This minibinder study concerns a putative DNA-binding protein from Micrococcales, and the sequence shown may be just one domain of it. All structures and binding outcomes here come from computer models; none has been measured in an experiment.

Target sequence: MTAHEDPAVHANRRAQCELYGDTLEARLGAVRRAYGIPQRRLAQVLGVSAPMLSQLISARRVKMGNPLAYERMVELERRAGELARTDVETILGEVAAADITTTTQQRIRTGTAAPAVSGDEAAEMLSRGVDAEELRSAGDVLRASGAAPALLALIEAALGKGRNA

Starting binder, 63 residues: QSFSYSEVRFYAKIIIRFIHYWAENNPGSEISRETLRRFLRNYLDFDEDEVERILDFFDFLLR

The target site is built mostly from helices. Apolar residues such as L126, A138, V141, L142, L151 and L154 form much of it, while E18, E71, E134, K63 and R128 supply charge. The binder has three helices, and its first supplies most of the contacts. Each variant below is compared with the parent sequence, meaning the best design so far, and replaces it only if predicted to be better.

What does S6I/I14L/R63Q do, with the first two substitutions on helix 1 and the third at the binder's C-terminal end?

Result: Predicted affinity is higher, and this variant becomes the parent sequence. S6 only grazes target P67 and E71, whereas I6 packs against L68, E71 and I100. L14 keeps the contact with target L19, and Q63 adds faint touches to A114, P115 and V117. Apolar isoleucine probably suits L68 and I100, but the three effects cannot be separated.

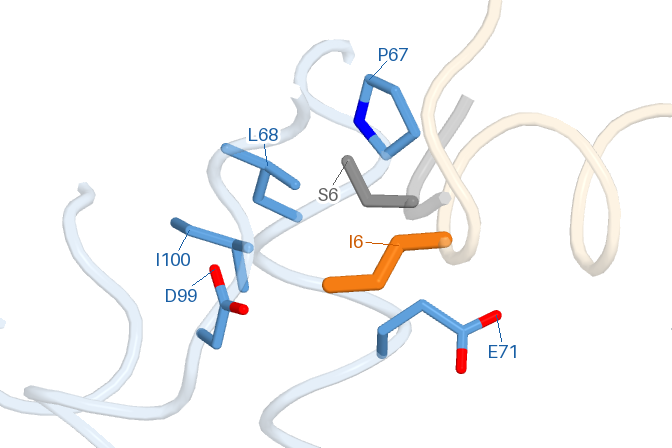
Close-up of S6I, with the old side chain in gray, the new one in orange and target residues P67, L68, E71, D99 and I100 in blue. In every panel, a dashed line is a polar contact in that particular model; the text goes by what most predictions agree on, which may be fewer bonds.

How does the new parent respond to E7D/Y43F/D56K, one substitution on each helix?

Result: This variant is expected to reduce affinity, so the parent stays. E7 packs on target P67, and the shorter D7 does not reach it steadily. Y43 has a light touch on target A15 that F43 loses. Position 56 has no steady contact either way. The shorter acid may contribute, though the substitutions were made together.

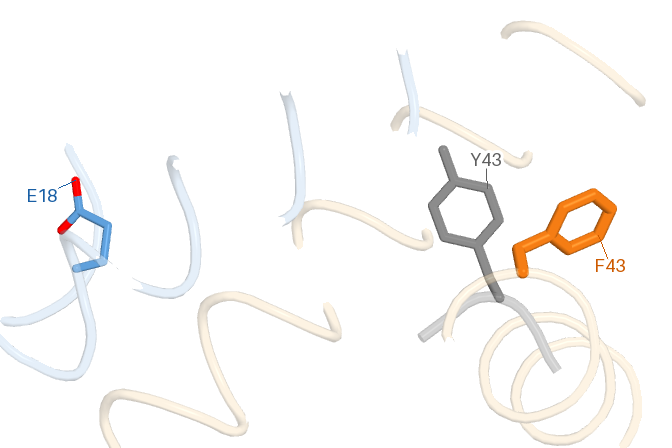
Close-up of Y43F, with target residue E18 drawn.

What follows from S2N/R9S, the first in the N-terminal loop and the second on helix 1?

Result: The pair is predicted to be harmful, and the parent is kept. R9 forms a salt bridge with target E71 and packs on G129; S9 merely brushes G129. N2 gains only a slight touch on target Q105. A likely reason is that uncharged serine cannot replace arginine's attraction to E71.

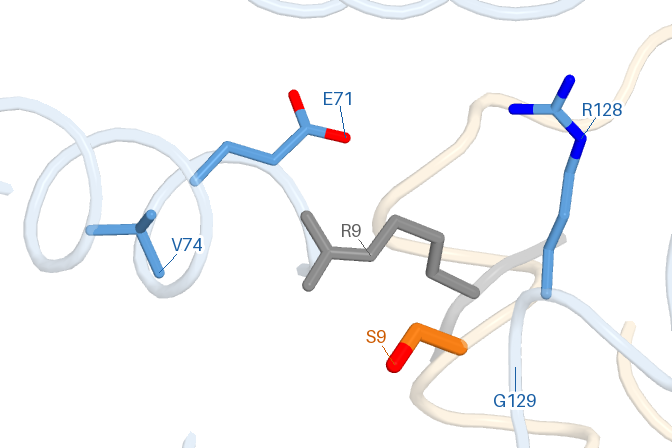
Close-up of R9S, with target residues E71, V74, R128 and G129 drawn.

Does E7D/K13R/Y43L, with two substitutions on helix 1 and one on helix 2, change the outlook?

Result: Predicted affinity is lower, and the parent remains. K13 has a salt bridge with target E134; R13 loses it and lightly touches E18, G129 and V130. D7 again loses P67, and L43 loses A15. The pose also shifts, costing W22 its packing on target S145 and A147. Keeping the positive charge at 13 is apparently not enough here, perhaps because arginine differs from lysine in size and shape.

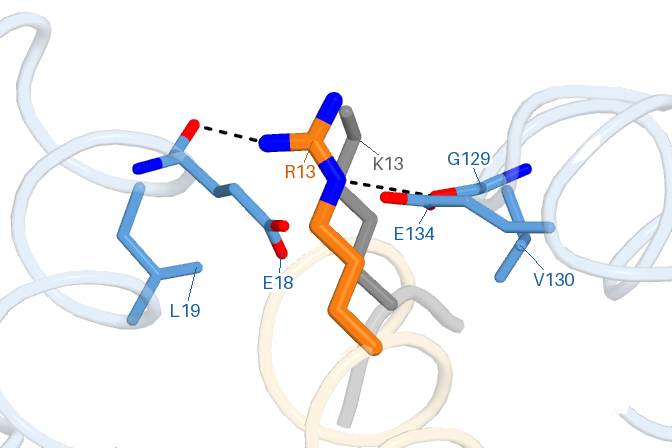
Close-up of K13R, with target residues E18, L19, G129, V130 and E134 drawn.

What happens with Y11N/I19R/F46P, two substitutions on helix 1 and one in the loop before helix 3?

Result: Predicted affinity is much lower, and the parent is unchanged. I19 packs against target A138, V141, L142 and L151, and F46 packs on K63. The variant has no reliable modelled pose, so its new contacts cannot be read. A charged arginine is probably a poor fit among those apolar residues, but the other two substitutions may also matter.

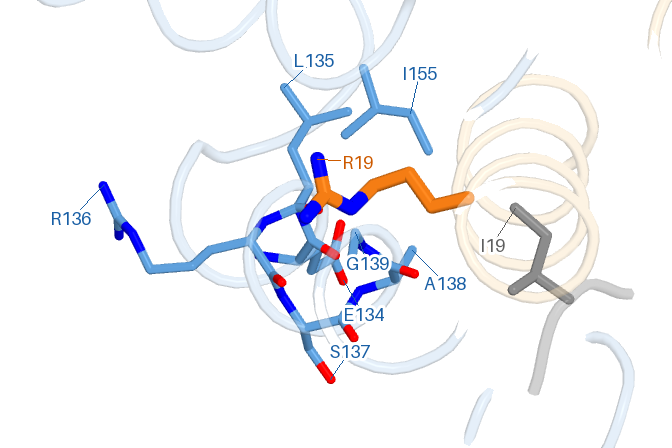
Close-up of I19R, the variant laid onto the earlier design's pose, with target residues E134, L135, R136, S137, A138, G139 and I155 drawn.

And F10Y/I19E, both on helix 1?

Result: This pair is expected to reduce affinity strongly, and the parent stays. F10 packs on target Y20, P67 and Y70, while I19 sits against the apolar group just described. Once more the model yields no dependable pose. Negative glutamate, like positive arginine, would be expected to sit badly in an apolar setting, although F10Y could share the blame.

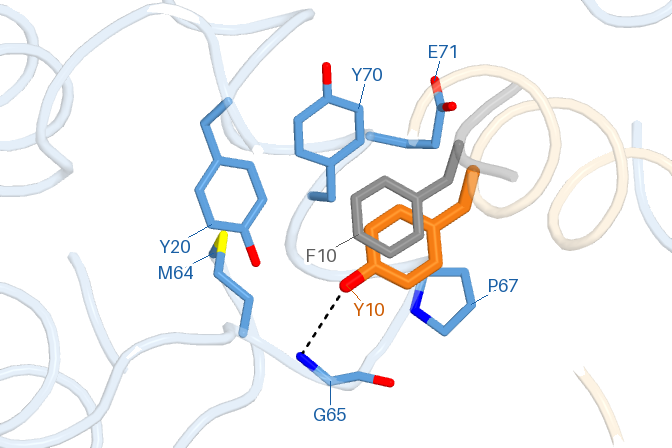
Close-up of F10Y, with target residues Y20, M64, G65, P67, Y70 and E71 drawn.

What is the effect of Q1N/A23G, at the N-terminus and near the end of helix 1?

Result: The variant is predicted to be harmless, with affinity about the same, and the parent is retained. Position 1 has no steady target contact before or after. Both A23 and G23 only graze target V141. With so little changing at the interface, a neutral outcome is unsurprising.

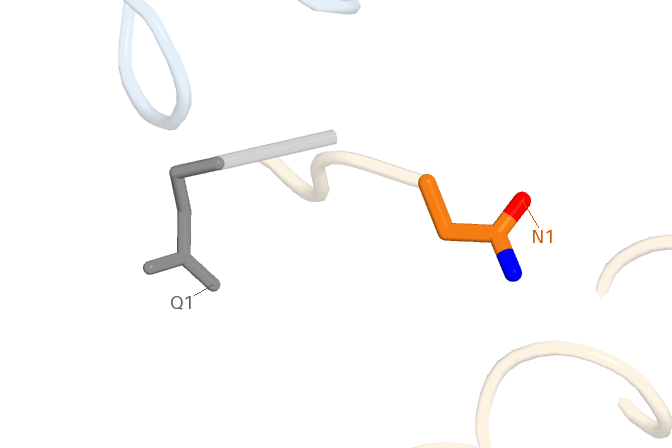
Close-up of Q1N, the old binder laid onto the new pose, with no target residue close enough to be drawn.

How does E50D/L62F fare, with both substitutions on helix 3?

Result: Predicted affinity is far lower, and the parent holds. Yet D50 keeps the salt bridge with target K63, and F62 still packs on L151. The pose shifts, and contacts are lost elsewhere: I6 with I100, F10 with Y20, and W22 with A147. The contacts at the substituted positions do not explain so large a drop.

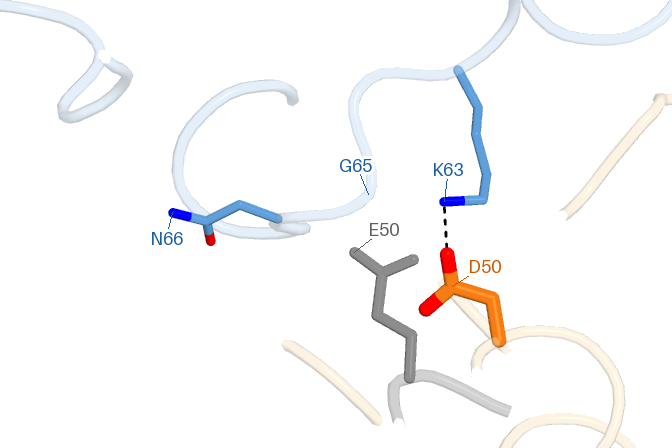
Close-up of E50D, with target residues K63, G65 and N66 drawn.

What does Y5W/I16Q/F58N bring, with two substitutions on helix 1 and one on helix 3?

Result: It is predicted to be very harmful, and the parent is kept. I16 packs on target V130 and A138; Y5 and F58 make only light contacts, with T102 and R128, and with L151. No trustworthy pose emerges for the variant. Polar glutamine may suit V130 and A138 less well than isoleucine, but no single substitution can be held responsible.

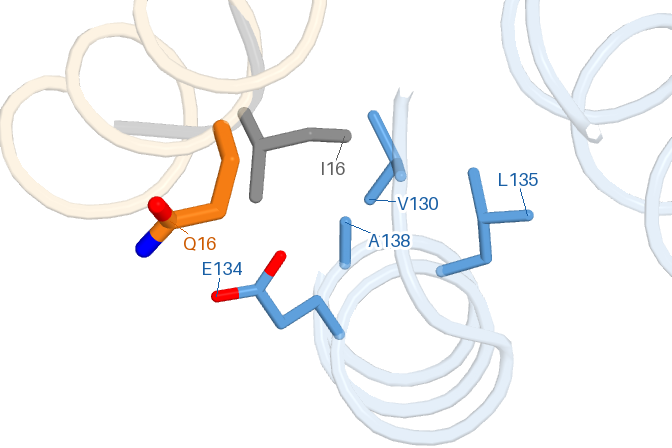
Close-up of I16Q, the variant laid onto the earlier design's pose, with target residues V130, E134, L135 and A138 drawn.

What about S2T/I31Y/F46D, all in loops?

Result: A large loss of affinity is expected, and the parent stays. F46 packs on target K63, but D46 has no steady contact despite its opposite charge. Y31 only skims A148, where I31 packs. T2 contacts nothing steadily, like S2. The small acid probably cannot replace phenylalanine's bulk, though the pose shifts too and I6 loses E71 and I100.

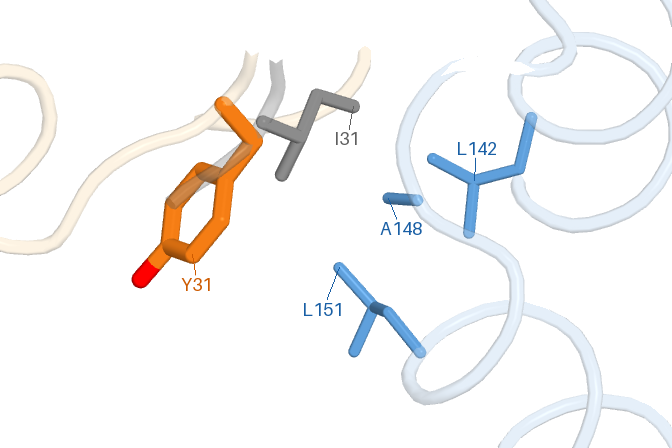
Close-up of I31Y, with target residues L142, A148 and L151 drawn.

What is the consequence of F3Y/R9I/D47E, with substitutions in the N-terminal loop, on helix 1 and in the loop before helix 3?

Result: Predicted affinity is much lower, so the parent carries on. I9 still packs on target G129 but loses the salt bridge with E71, as an uncharged side chain must. E47 loses the salt bridge that D47 makes with K63, even though its charge is the same. Y3 loses a faint touch on T104. The pose moves as well, so the shares are unclear.

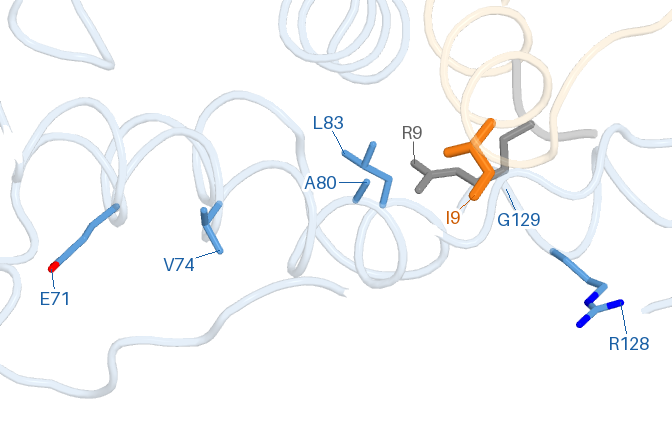
Close-up of R9I, with target residues E71, V74, A80, L83, R128 and G129 drawn.

Now F3Y/F10A/R53Q, in the N-terminal loop, on helix 1 and on helix 3: what is predicted?

Result: This variant is expected to enhance affinity and becomes the parent sequence. A10 gives up target Y20, P67 and Y70 and packs on E71 instead. Y3 lightly touches T103 and M125, while position 53 has no steady contact before or after. In the shifted pose R9 gains a salt bridge with E75 but sits near like-charged R78, and contacts with I100, L19 and E18 are lost. These mixed changes do not clearly account for the gain.

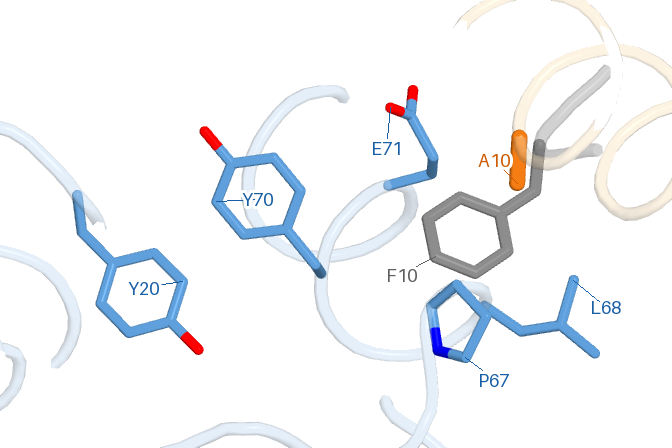
Close-up of F10A, with target residues Y20, P67, L68, Y70 and E71 drawn.

What does A10F/A12F do to that parent, both on helix 1?

Result: Predicted affinity is higher again, and this variant is the new parent. A12 only grazes target L126 and V130, whereas F12 packs on L126, V130, L135, L151 and I155. F10 exchanges E71 for P67. R9 loses its salt bridge with E75 but hydrogen-bonds to the backbone of G129. A large aromatic side chain at 12 plausibly suits this apolar group, though the two substitutions are not tested apart.

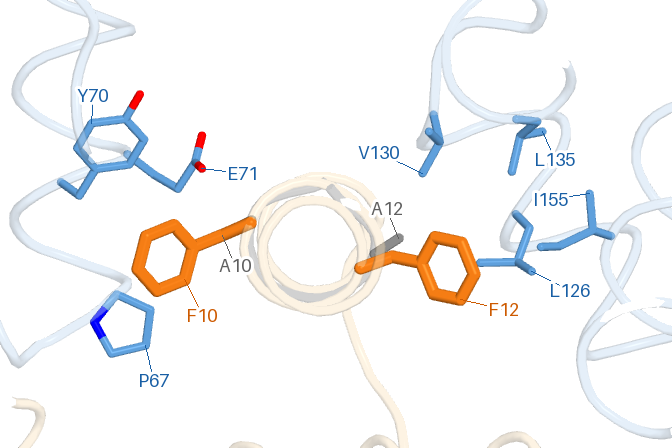
Close-up of A12F and A10F, with target residues P67, Y70, E71, L126, V130, L135 and I155 drawn.

How does R9S/R17Y/L36F compare, with two substitutions on helix 1 and one on helix 2?

Result: The variant is predicted to be strongly harmful, and the parent stays. Y17 actually gains packing on target E18 and L19, and position 36 has no steady contact in either version. S9, however, loses the hydrogen bond to G129's backbone. Elsewhere F12 loses L151, I19 loses A138 and H20 loses its hydrogen bond to S137. The shorter serine may be part of the cause.

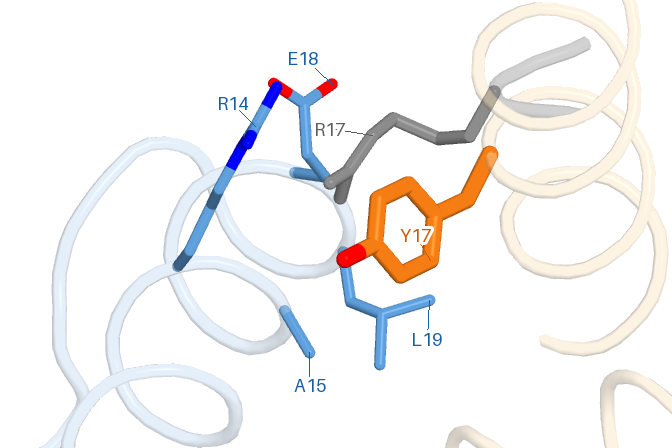
Close-up of R17Y, with target residues R14, A15, E18 and L19 drawn.

What results from S32E/D47S, both in loops?

Result: Predicted affinity is far lower, and the parent is retained. Neither position has a steady target contact, before or after. The pose shifts and Y3 loses its packing on target M125, but that single loss leaves the size of the drop unexplained.

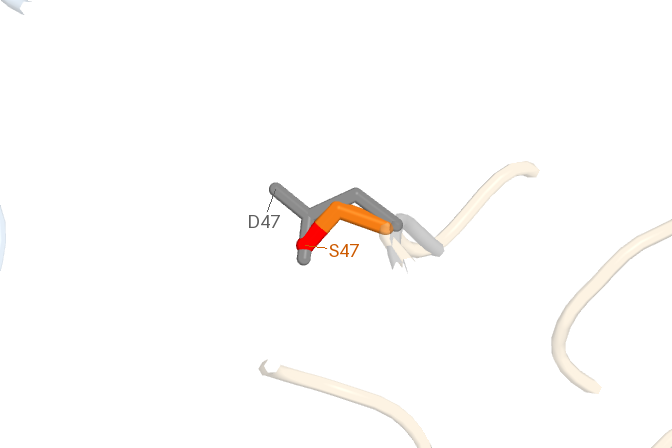
Close-up of D47S, the old binder laid onto the new pose, with no target residue close enough to be drawn.

And I6E/R9S/F12G, all on helix 1?

Result: Affinity is expected to fall sharply, and the parent remains. G12 barely meets target L126 and V130 and loses L135, L151 and I155. E6 loses I6's packing on E71, while S9 keeps a hydrogen bond to G129's backbone. K13 also loses its salt bridge with E134. Glycine has no side chain to fill the apolar space, a probable but not isolated cause.

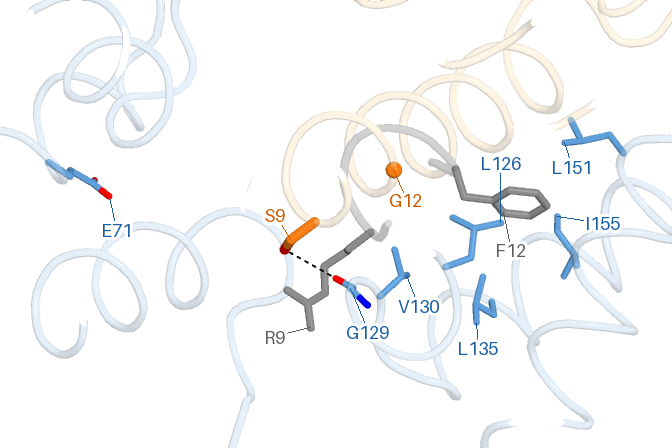
Close-up of F12G and R9S, with target residues E71, L126, G129, V130, L135, L151 and I155 drawn.

The best design overall is therefore the one created by A10F/A12F, predicted to bind far better than the starting binder.

Final binder: QSYSYIEVRFYFKLIIRFIHYWAENNPGSEISRETLRRFLRNYLDFDEDEVEQILDFFDFLLQ

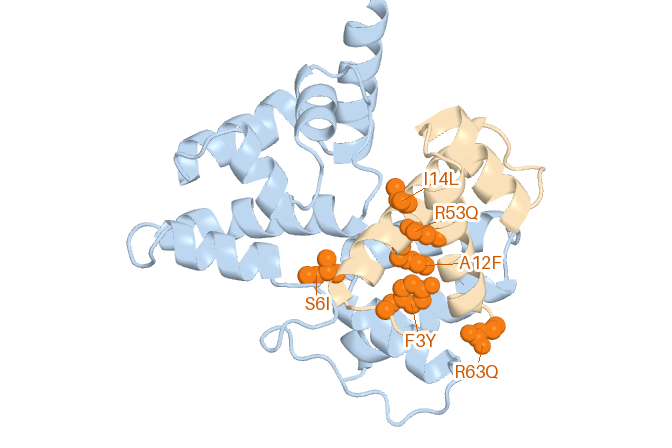
The whole final complex, with the target in pale blue, the binder in pale orange and the side chains that differ from the start as orange spheres.

What does this target want from a binder? The predictions favor an apolar face on helix 1. I19 meets A138, V141, L142 and L151, and both variants that put a charge there fare far worse. I16 also seems best left apolar, and F12 appears to suit the group around L126 and L135. On helix 3, L61 and L62 extend this apolar contact to L154 and L151. Around that face, the predictions favor matched charges: K13 with E134, and E50 with K63. Arginine at 9 looks worth keeping, since every variant with serine or isoleucine there scores lower, even one that retains a hydrogen bond to G129. F46 seems to need its bulk near K63. Position 10 is more forgiving, as both F10A and A10F occur in improved variants. What to avoid, on these predictions, is charge at 19, lost bulk at 12 or 46, and the assumption that a similar residue is a safe swap. Most of these substitutions were made in company, so each lesson remains a likelihood, not a proof.